# Shaping a minibinder against the antidote protein HigA

Target, the bacterial addiction module antidote protein HigA: MKKIPNVHPGEILYEEFLLPMNITAYRLAKETKLNPTRISEIIHGKRGISADTALRFSKFFGNSVEFWMGIQDEYEIREERERISSELKEIKNYKELINA

Starting binder, 89 residues: SKREERRLEISEALMYYLIKRGSGKSEEEIKKILKKIREKYKEAVKKGKPTSKAFMELDKIIREAGGDPEKFLKLLAENAEKLEKLLEE

This is the structural model for those sequences.
Amino acid sequence: MKKIPNVHPGEILYEEFLLPMNITAYRLAKETKLNPTRISEIIHGKRGISADTALRFSKFFGNSVEFWMGIQDEYEIREERERISSELKEIKNYKELINA
Amino acid sequence: SKREERRLEISEALMYYLIKRGSGKSEEEIKKILKKIREKYKEAVKKGKPTSKAFMELDKIIREAGGDPEKFLKLLAENAEKLEKLLEE
């Protein structure tokens, strides 16, 4: 196995929860009292999972809020690490600044 | 199929994340763990079986471990048969 893909939380929601459980995006929106447009945007990778959404998903699915917040954090960190990798290399740890 | 392959990638990514959160192991060590169990979840995905129950059980184990990697790995081992059965259902 070569590389673990970075997967948007919306894909996890759709492919690992909604589809196997026969729950439509519309039904999820109704049961969590969220705007159906927000659910659609999450599923299609256009919107992340906020703490508000994570709390609602946690209640509905019965897993932890940390589950939803964690997959969002993992996605964001991996995306940003790739995007700003060159700039990160130029940032010195504070200990490097005191060794003069 | 393409959809089947993508779902397998998503399942692997989710398993990777959950094991990382619970164990704190390096990416390379987690890849070794995933390789050992890859055929089990690959078979579940091919059969169109739901895997969300196994992921929710894994999330429960992470919470029970309370941030202690050794306790997580012990609980994971103790619940391995349950997790395998959830993938087969």

The binder's helix 1 lies across hydrophobic target residues Val7, Ile12, Phe67 and Ile71, bordered by the target's acidic Glu11, Glu15, Glu16, Glu66 and Glu74. Helix 2 meets the target's N-terminal tail, while helix 3 and the loop before it reach target Glu16, Phe17 and Ser64.

All structures and binding outcomes here are computed predictions, not measurements. Each design modifies the current lead, initially the starting binder, and is compared with it. Residues belong to the binder unless marked as the target's.

## The acidic helix and the target's tail

Design 1. How does Phe55→Val fare against the current lead?

Result: It is predicted to fare about equally, so the lead stays. In helix 3, Phe55 rests against target Glu16, whereas valine touches target Phe67. The aromatic ring seems dispensable when another hydrophobic group replaces it.

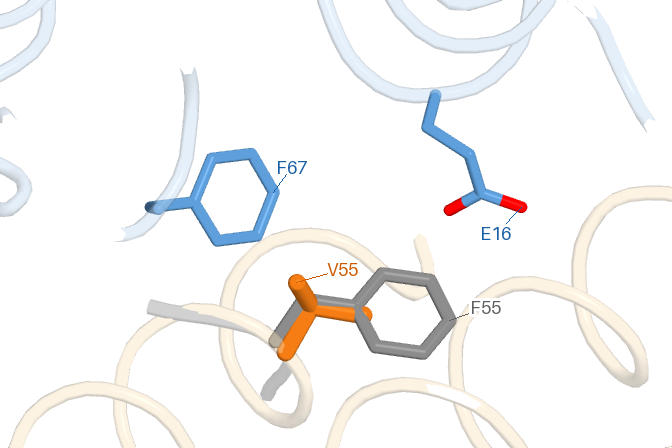
Phe55→Val beside target Glu16 and Phe67, with the old side chain gray, the new one orange and target residues blue. Only one of the repeated predictions is pictured each time, with dashes for its possible hydrogen bonds; a bond that most other predictions lack is treated as absent in the text.

Design 2. Should we expect Lys35→Asn to boost binding?

Result: No, expect essentially no change. This helix 2 lysine only grazes target Met1, and asparagine finds no lasting partner, so there is probably little to lose. The lead stays.

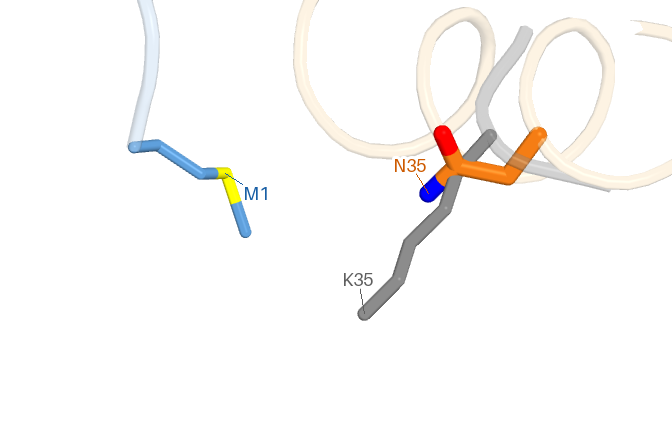
Lys35→Asn near target Met1.

Design 3. Is Arg7→Tyr a better binder, a worse one or equivalent?

Result: About equivalent in the prediction, and not kept. Arg7 in helix 1 hydrogen-bonds to the backbone of target Glu15. Tyrosine instead lies against target Glu15 and Glu16 and bonds to the latter, apparently an even trade.

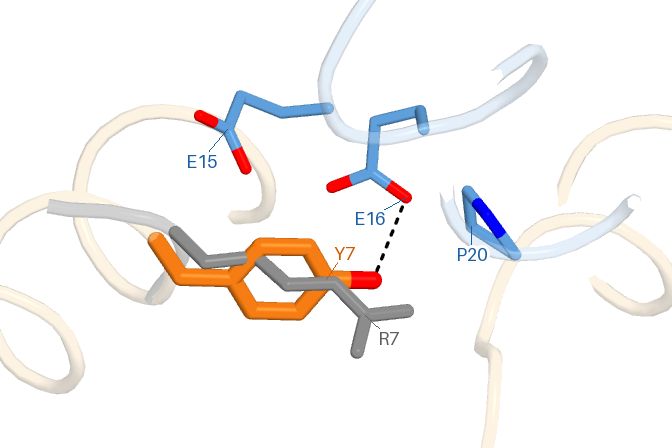
Arg7→Tyr with target Glu15, Glu16 and Pro20.

Design 4. Would Ile10→Tyr help or hurt the interaction?

Result: It is predicted to hurt greatly. Ile10 in helix 1 nestles among target Val7, Glu11, Ile12, Glu15 and Glu16. With tyrosine, no reliable binding arrangement emerges. The ring may be too large for this space.

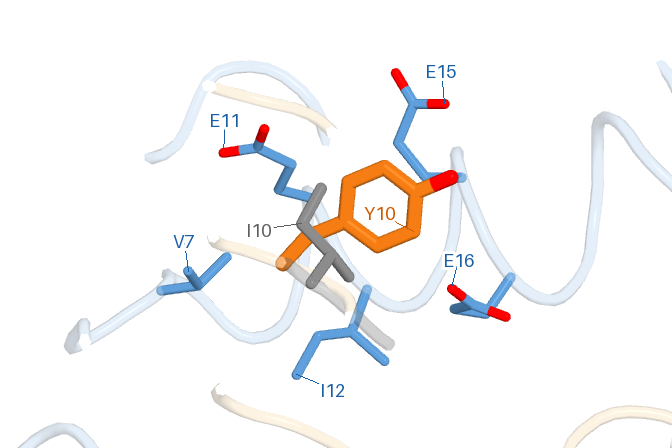
Ile10→Tyr among target Val7, Glu11, Ile12, Glu15 and Glu16.

Design 5. How does Thr51→Lys compare with the current lead?

Result: It fares worse in the model and is dropped. The loop threonine hydrogen-bonds to target Glu16, but lysine makes no stable contact here. Asp59 also ends up near that glutamate, suggesting charge repulsion.

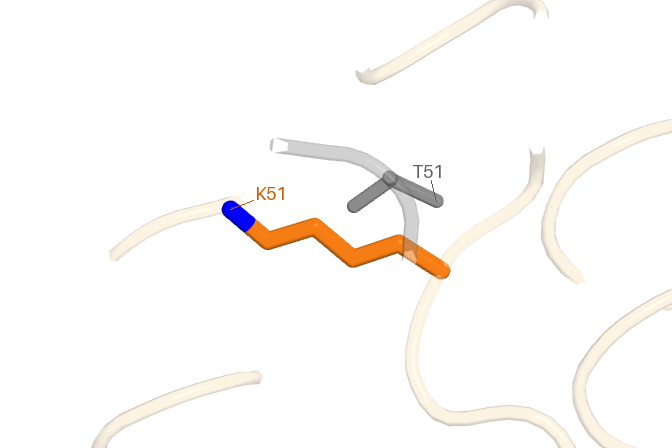
Thr51→Lys, with the old binder overlaid on the new pose and no target residue close enough to draw.

## Around target Ser64 and Phe67

Design 6. Should we expect Arg21→Gln + Arg63→Gln to strengthen binding?

Result: Yes, a boost is predicted, and this becomes the current lead. Gln21 in helix 1 keeps arginine's hydrogen bond to the backbone of target Glu66, though not its packing. Gln63 in helix 3 stays against target Ser64 and adds a hydrogen bond to it. Elsewhere, Tyr16 gains contact with target Glu74 and Arg78, and Tyr17 bonds to target Asn6. Shorter, neutral amides may fit better, but this design cannot divide the credit.

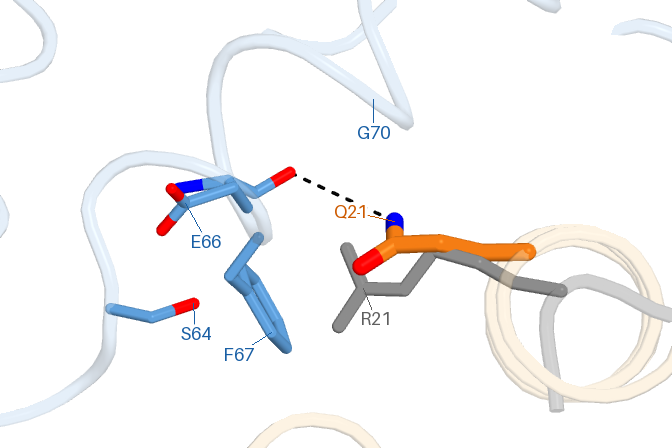
Arg21→Gln with target Ser64, Glu66, Phe67 and Gly70.

Design 7. Is Phe55→Asp + Asp59→Thr better, worse or equivalent?

Result: A far worse binder, by prediction. Asp59 in helix 3 hydrogen-bonds to the side chain and backbone of target Ser64 and touches target Phe67. Threonine meets target Pro20 instead, Asp55 loses phenylalanine's contact with target Glu16, and the binder shifts. Either swap could be responsible.

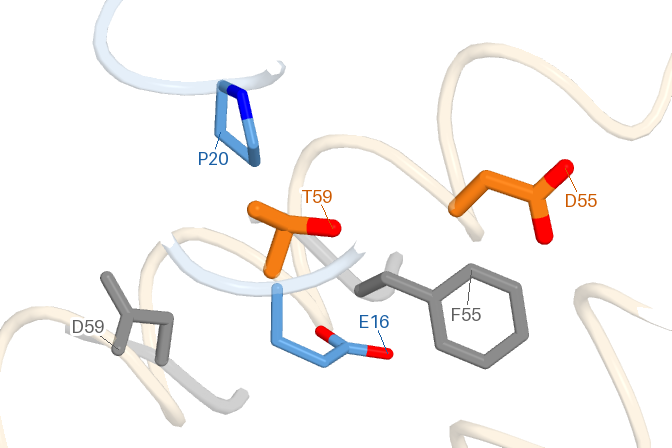
Phe55→Asp + Asp59→Thr near target Glu16 and Pro20, with the old binder overlaid on the new pose.

Design 8. Would Leu18→Met + Asp59→Leu help or hurt?

Result: The model says it hurts badly. Met18 in helix 1 preserves contact with target Phe67, but Leu59 cannot reproduce the bonds to target Ser64 and only brushes target Glu16. The binder shifts again. Losing Asp59 is the suspect shared with design 7, although neither design isolates it.

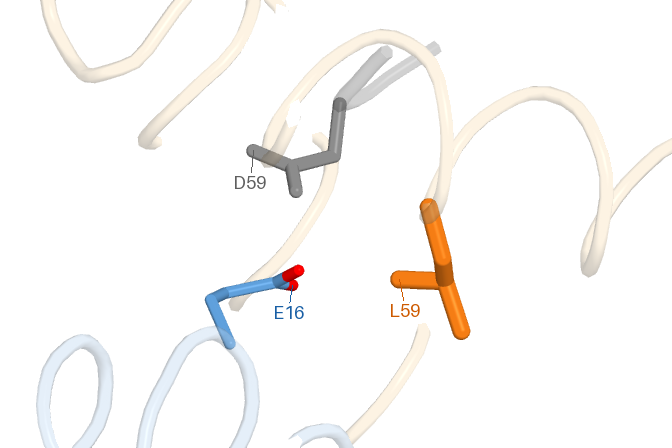
Asp59→Leu near target Glu16, with the old binder overlaid on the new pose.

## Helix 1 and its neighbors

Design 9. How does Glu12→Asp fare against the current lead?

Result: It is predicted to fare better and becomes the current lead. Glu12 leans on target Ile4, while the shorter aspartate only skims target Met1, Ile4 and Pro5. Glu27 and Lys31 also lose contacts with that tail. The contacts do not explain the gain.

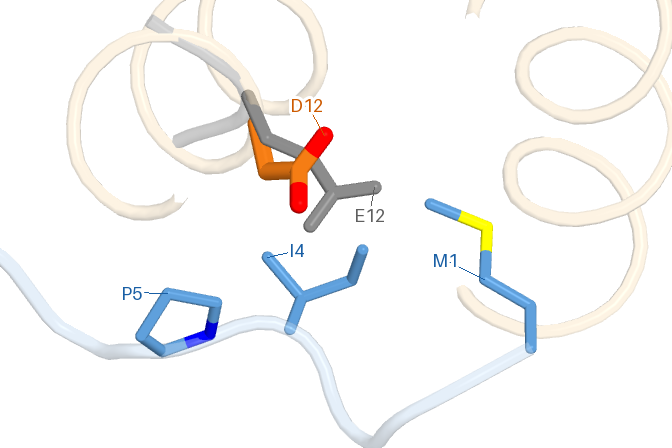
Glu12→Asp with target Met1, Ile4 and Pro5.

Design 10. Should we expect Tyr17→His to boost binding?

Result: No, expect a steep decline. Tyr17 hydrogen-bonds to target Asn6 and the backbone of target Val7 while pressing against target Ile12, Ile71 and Glu74. Histidine touches only target Gly70 and Ile71, and neighboring Tyr16 loses contacts too. The smaller ring probably cannot reach the hydroxyl's partners.

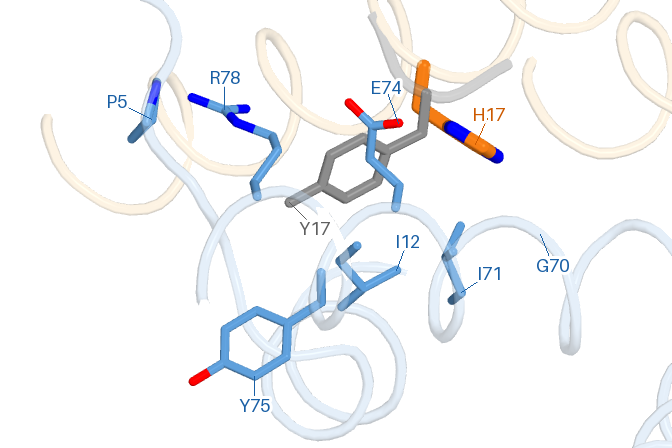
Tyr17→His with target residues including Ile12, Gly70, Ile71 and Glu74.

Design 11. Is Arg7→Lys + Thr51→Lys better, worse or equivalent?

Result: A better binder in the prediction, and the new current lead. Lys7, like the arginine it replaces, only grazes target Glu15 and Glu16. Lys51 replaces threonine's hydrogen bond with a salt bridge to target Glu16, while Glu27 and Lys31 gain bonds to the backbone of the target's tail.

Charge pairing plausibly helps, yet Thr51→Lys formed no such bridge and fared worse in design 5. Its value may depend on Lys7 or the swaps adopted since.

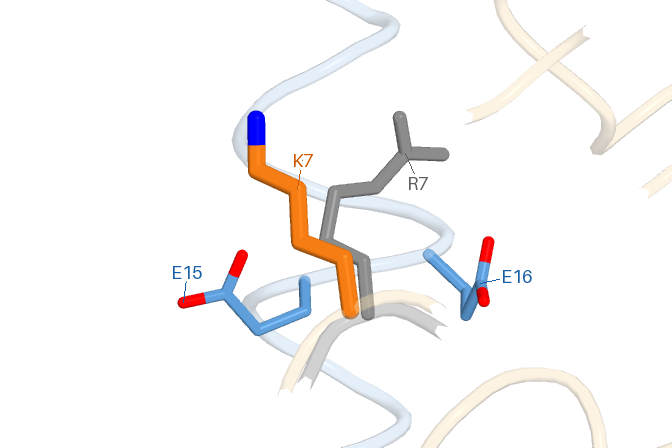
Arg7→Lys beside target Glu15 and Glu16.

Design 12. Would Tyr16→Glu help or hurt?

Result: It is predicted to hurt severely. Tyrosine lies against target Ile4, Glu74 and Arg78. Glutamate keeps target Ile4 and forms a salt bridge with target Arg78, but loses target Glu74, while Glu27 lets go of the tail. A new charge pair apparently cannot replace the ring's broad packing.

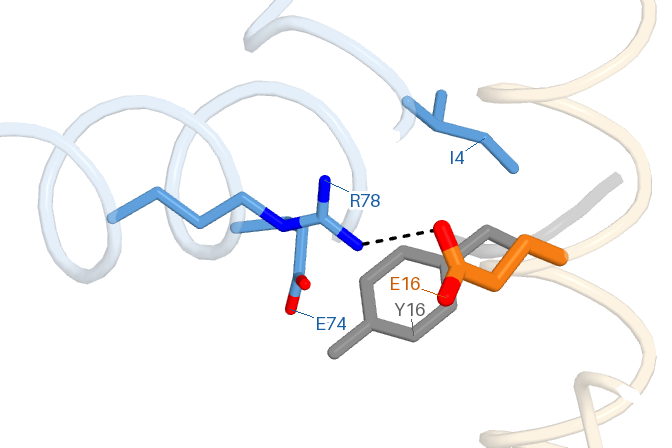
Tyr16→Glu with target Ile4, Glu74 and Arg78.

Design 13. How does Arg6→Lys + Leu34→Glu compare with the current lead?

Result: It fares far worse in the model, which cannot place the binder with confidence. In the lead, Arg6 forms a salt bridge with target Glu11, and Leu34 in helix 2 scarcely reaches target Met1. Lysine's shorter reach could matter, or glutamate could disturb the binder's fold, but neither is tested alone.

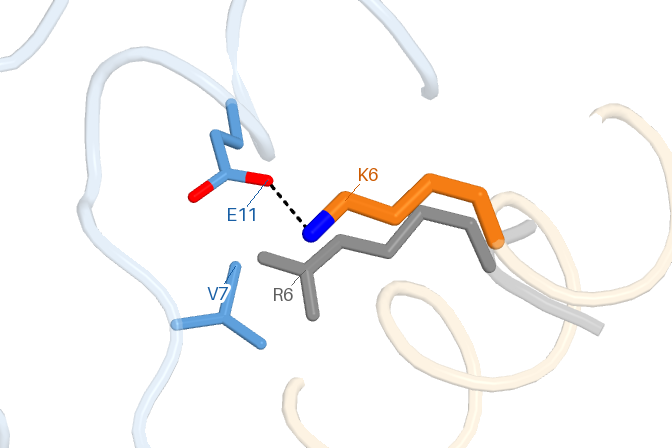
Arg6→Lys near target Val7 and Glu11.

Design 14. Should we expect Ile10→Thr + Lys51→His to improve binding?

Result: No, expect a decline. Threonine adds a hydrogen bond to target Glu16 but loses isoleucine's contact with target Ile12. Histidine, shorter than lysine and mostly neutral, gives up the salt bridge to target Glu16. Both losses may contribute.

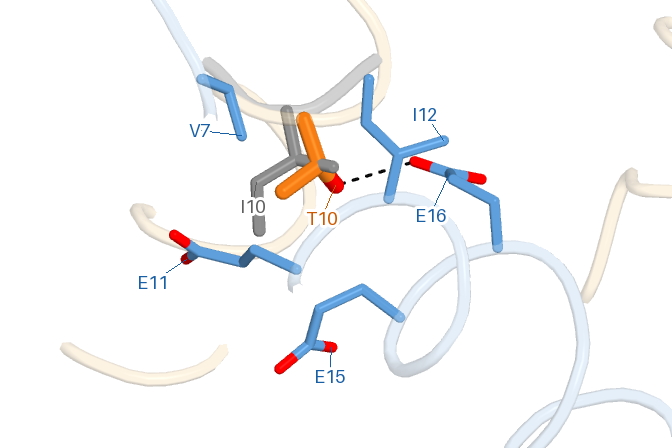
Ile10→Thr among target Val7, Glu11, Ile12, Glu15 and Glu16.

## The hydrophobic patch and its polar rim

Design 15. Is Gln21→Arg better, worse or equivalent?

Result: A worse binder, as modelled. Arginine touches target Glu66 but lacks glutamine's bond to its backbone. This reversal isolates position 21 and favors glutamine in the current lead. Arginine made that bond in the starting binder, so the surroundings probably matter.

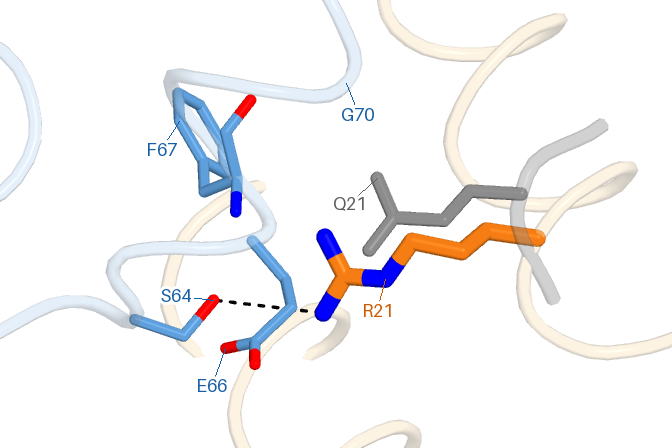
Gln21→Arg with target Ser64, Glu66, Phe67 and Gly70.

Design 16. Would Glu9→Ile + Tyr17→Met help or hurt?

Result: It is expected to hurt greatly. Position 9 in helix 1 touches target Pro5 either way. Methionine retains tyrosine's packing partners but loses the bonds to target Asn6 and Val7. Together with design 10, this suggests that those bonds matter, although Ile9 may share the blame.

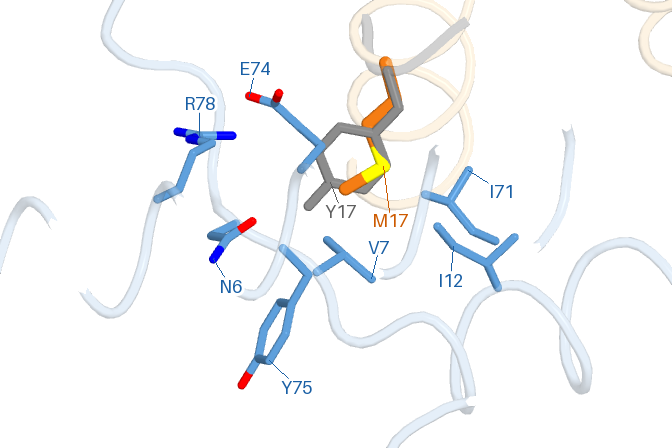
Tyr17→Met with target residues including Asn6, Val7, Ile12, Ile71 and Glu74.

Design 17. How does Ser11→Glu + Gln63→Leu fare against the current lead?

Result: It is predicted to fare far worse. Ser11 in helix 1 hydrogen-bonds to target Glu16. Its replacement puts a negative charge beside that acid, and Lys51's salt bridge disappears. Leu63 also abandons target Ser64. Repulsion and lost hydrogen bonds probably combine.

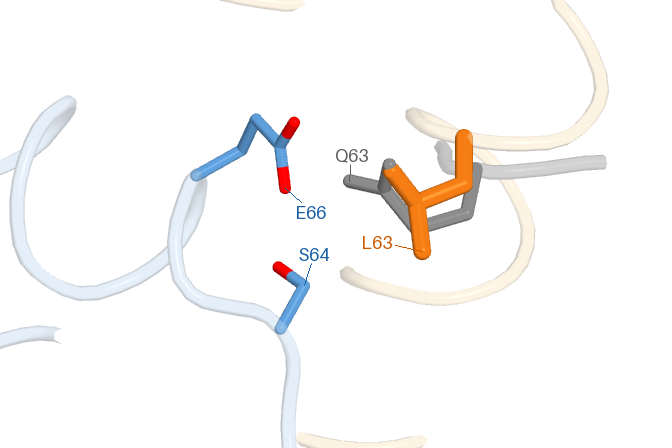
Gln63→Leu near target Ser64 and Glu66.

Design 18. Should we expect Leu14→Ile + Lys31→His to boost binding?

Result: No, expect a decline. Ile14 in helix 1 keeps leucine's contacts with target Ile12 and Phe67 but loses target Glu16. His31 in helix 2 retains only target Ile4, giving up target Met1, Lys3 and the backbone bond to target Lys2. Altered branching, a looser hold on the tail, or both may be responsible.

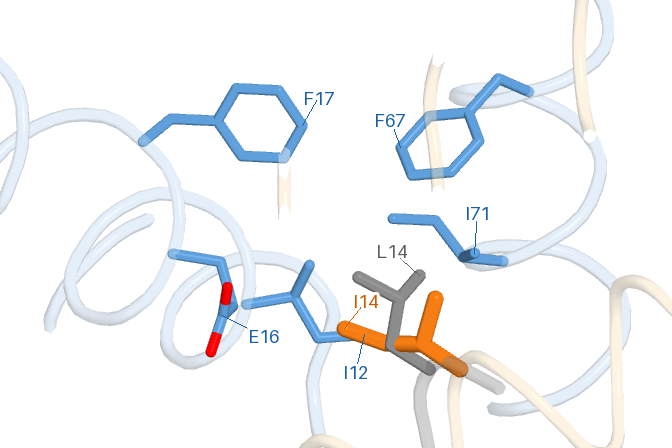
Leu14→Ile with target Ile12, Glu16, Phe17, Phe67 and Ile71.

## The whole interface

The best overall is design 11, carrying Arg7→Lys + Glu12→Asp + Arg21→Gln + Thr51→Lys + Arg63→Gln. It is predicted to bind far better than the starting binder, with a confidently modelled interface.

Final sequence: SKREERKLEISDALMYYLIKQGSGKSEEEIKKILKKIREKYKEAVKKGKPKSKAFMELDKIIQEAGGDPEKFLKLLAENAEKLEKLLEE

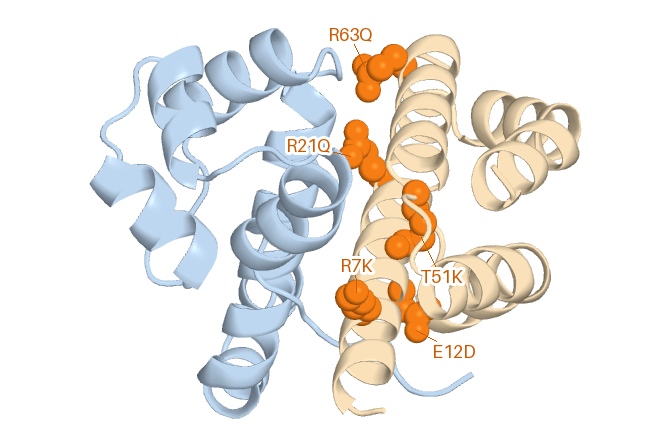
The final complex, with the target pale blue, the binder pale orange and side chains that differ from the start as orange spheres.

The predictions favor a closely fitted helix 1. Ile10 and Leu14 supply aliphatic packing around target Ile12, Tyr16 offers a broad ring, and Tyr17 combines packing with hydrogen bonds to target Asn6 and Val7. At position 21, glutamine is preferred to arginine.

Around that center, they favor matched polar partners, though the evidence comes mostly from paired swaps. Arg6 faces target Glu11, Ser11 and a suitably placed Lys51 face target Glu16, Asp59 and Gln63 bond to target Ser64, and Lys31 holds the target's tail. Positions 7, 35 and 55 tolerate the single swaps tried.

The predictions disfavor a bulky ring at position 10, replacing either of the tyrosines at 16 and 17, adding acids near target Glu16, and putting hydrophobic side chains in place of the hydrogen-bonding partners of target Ser64.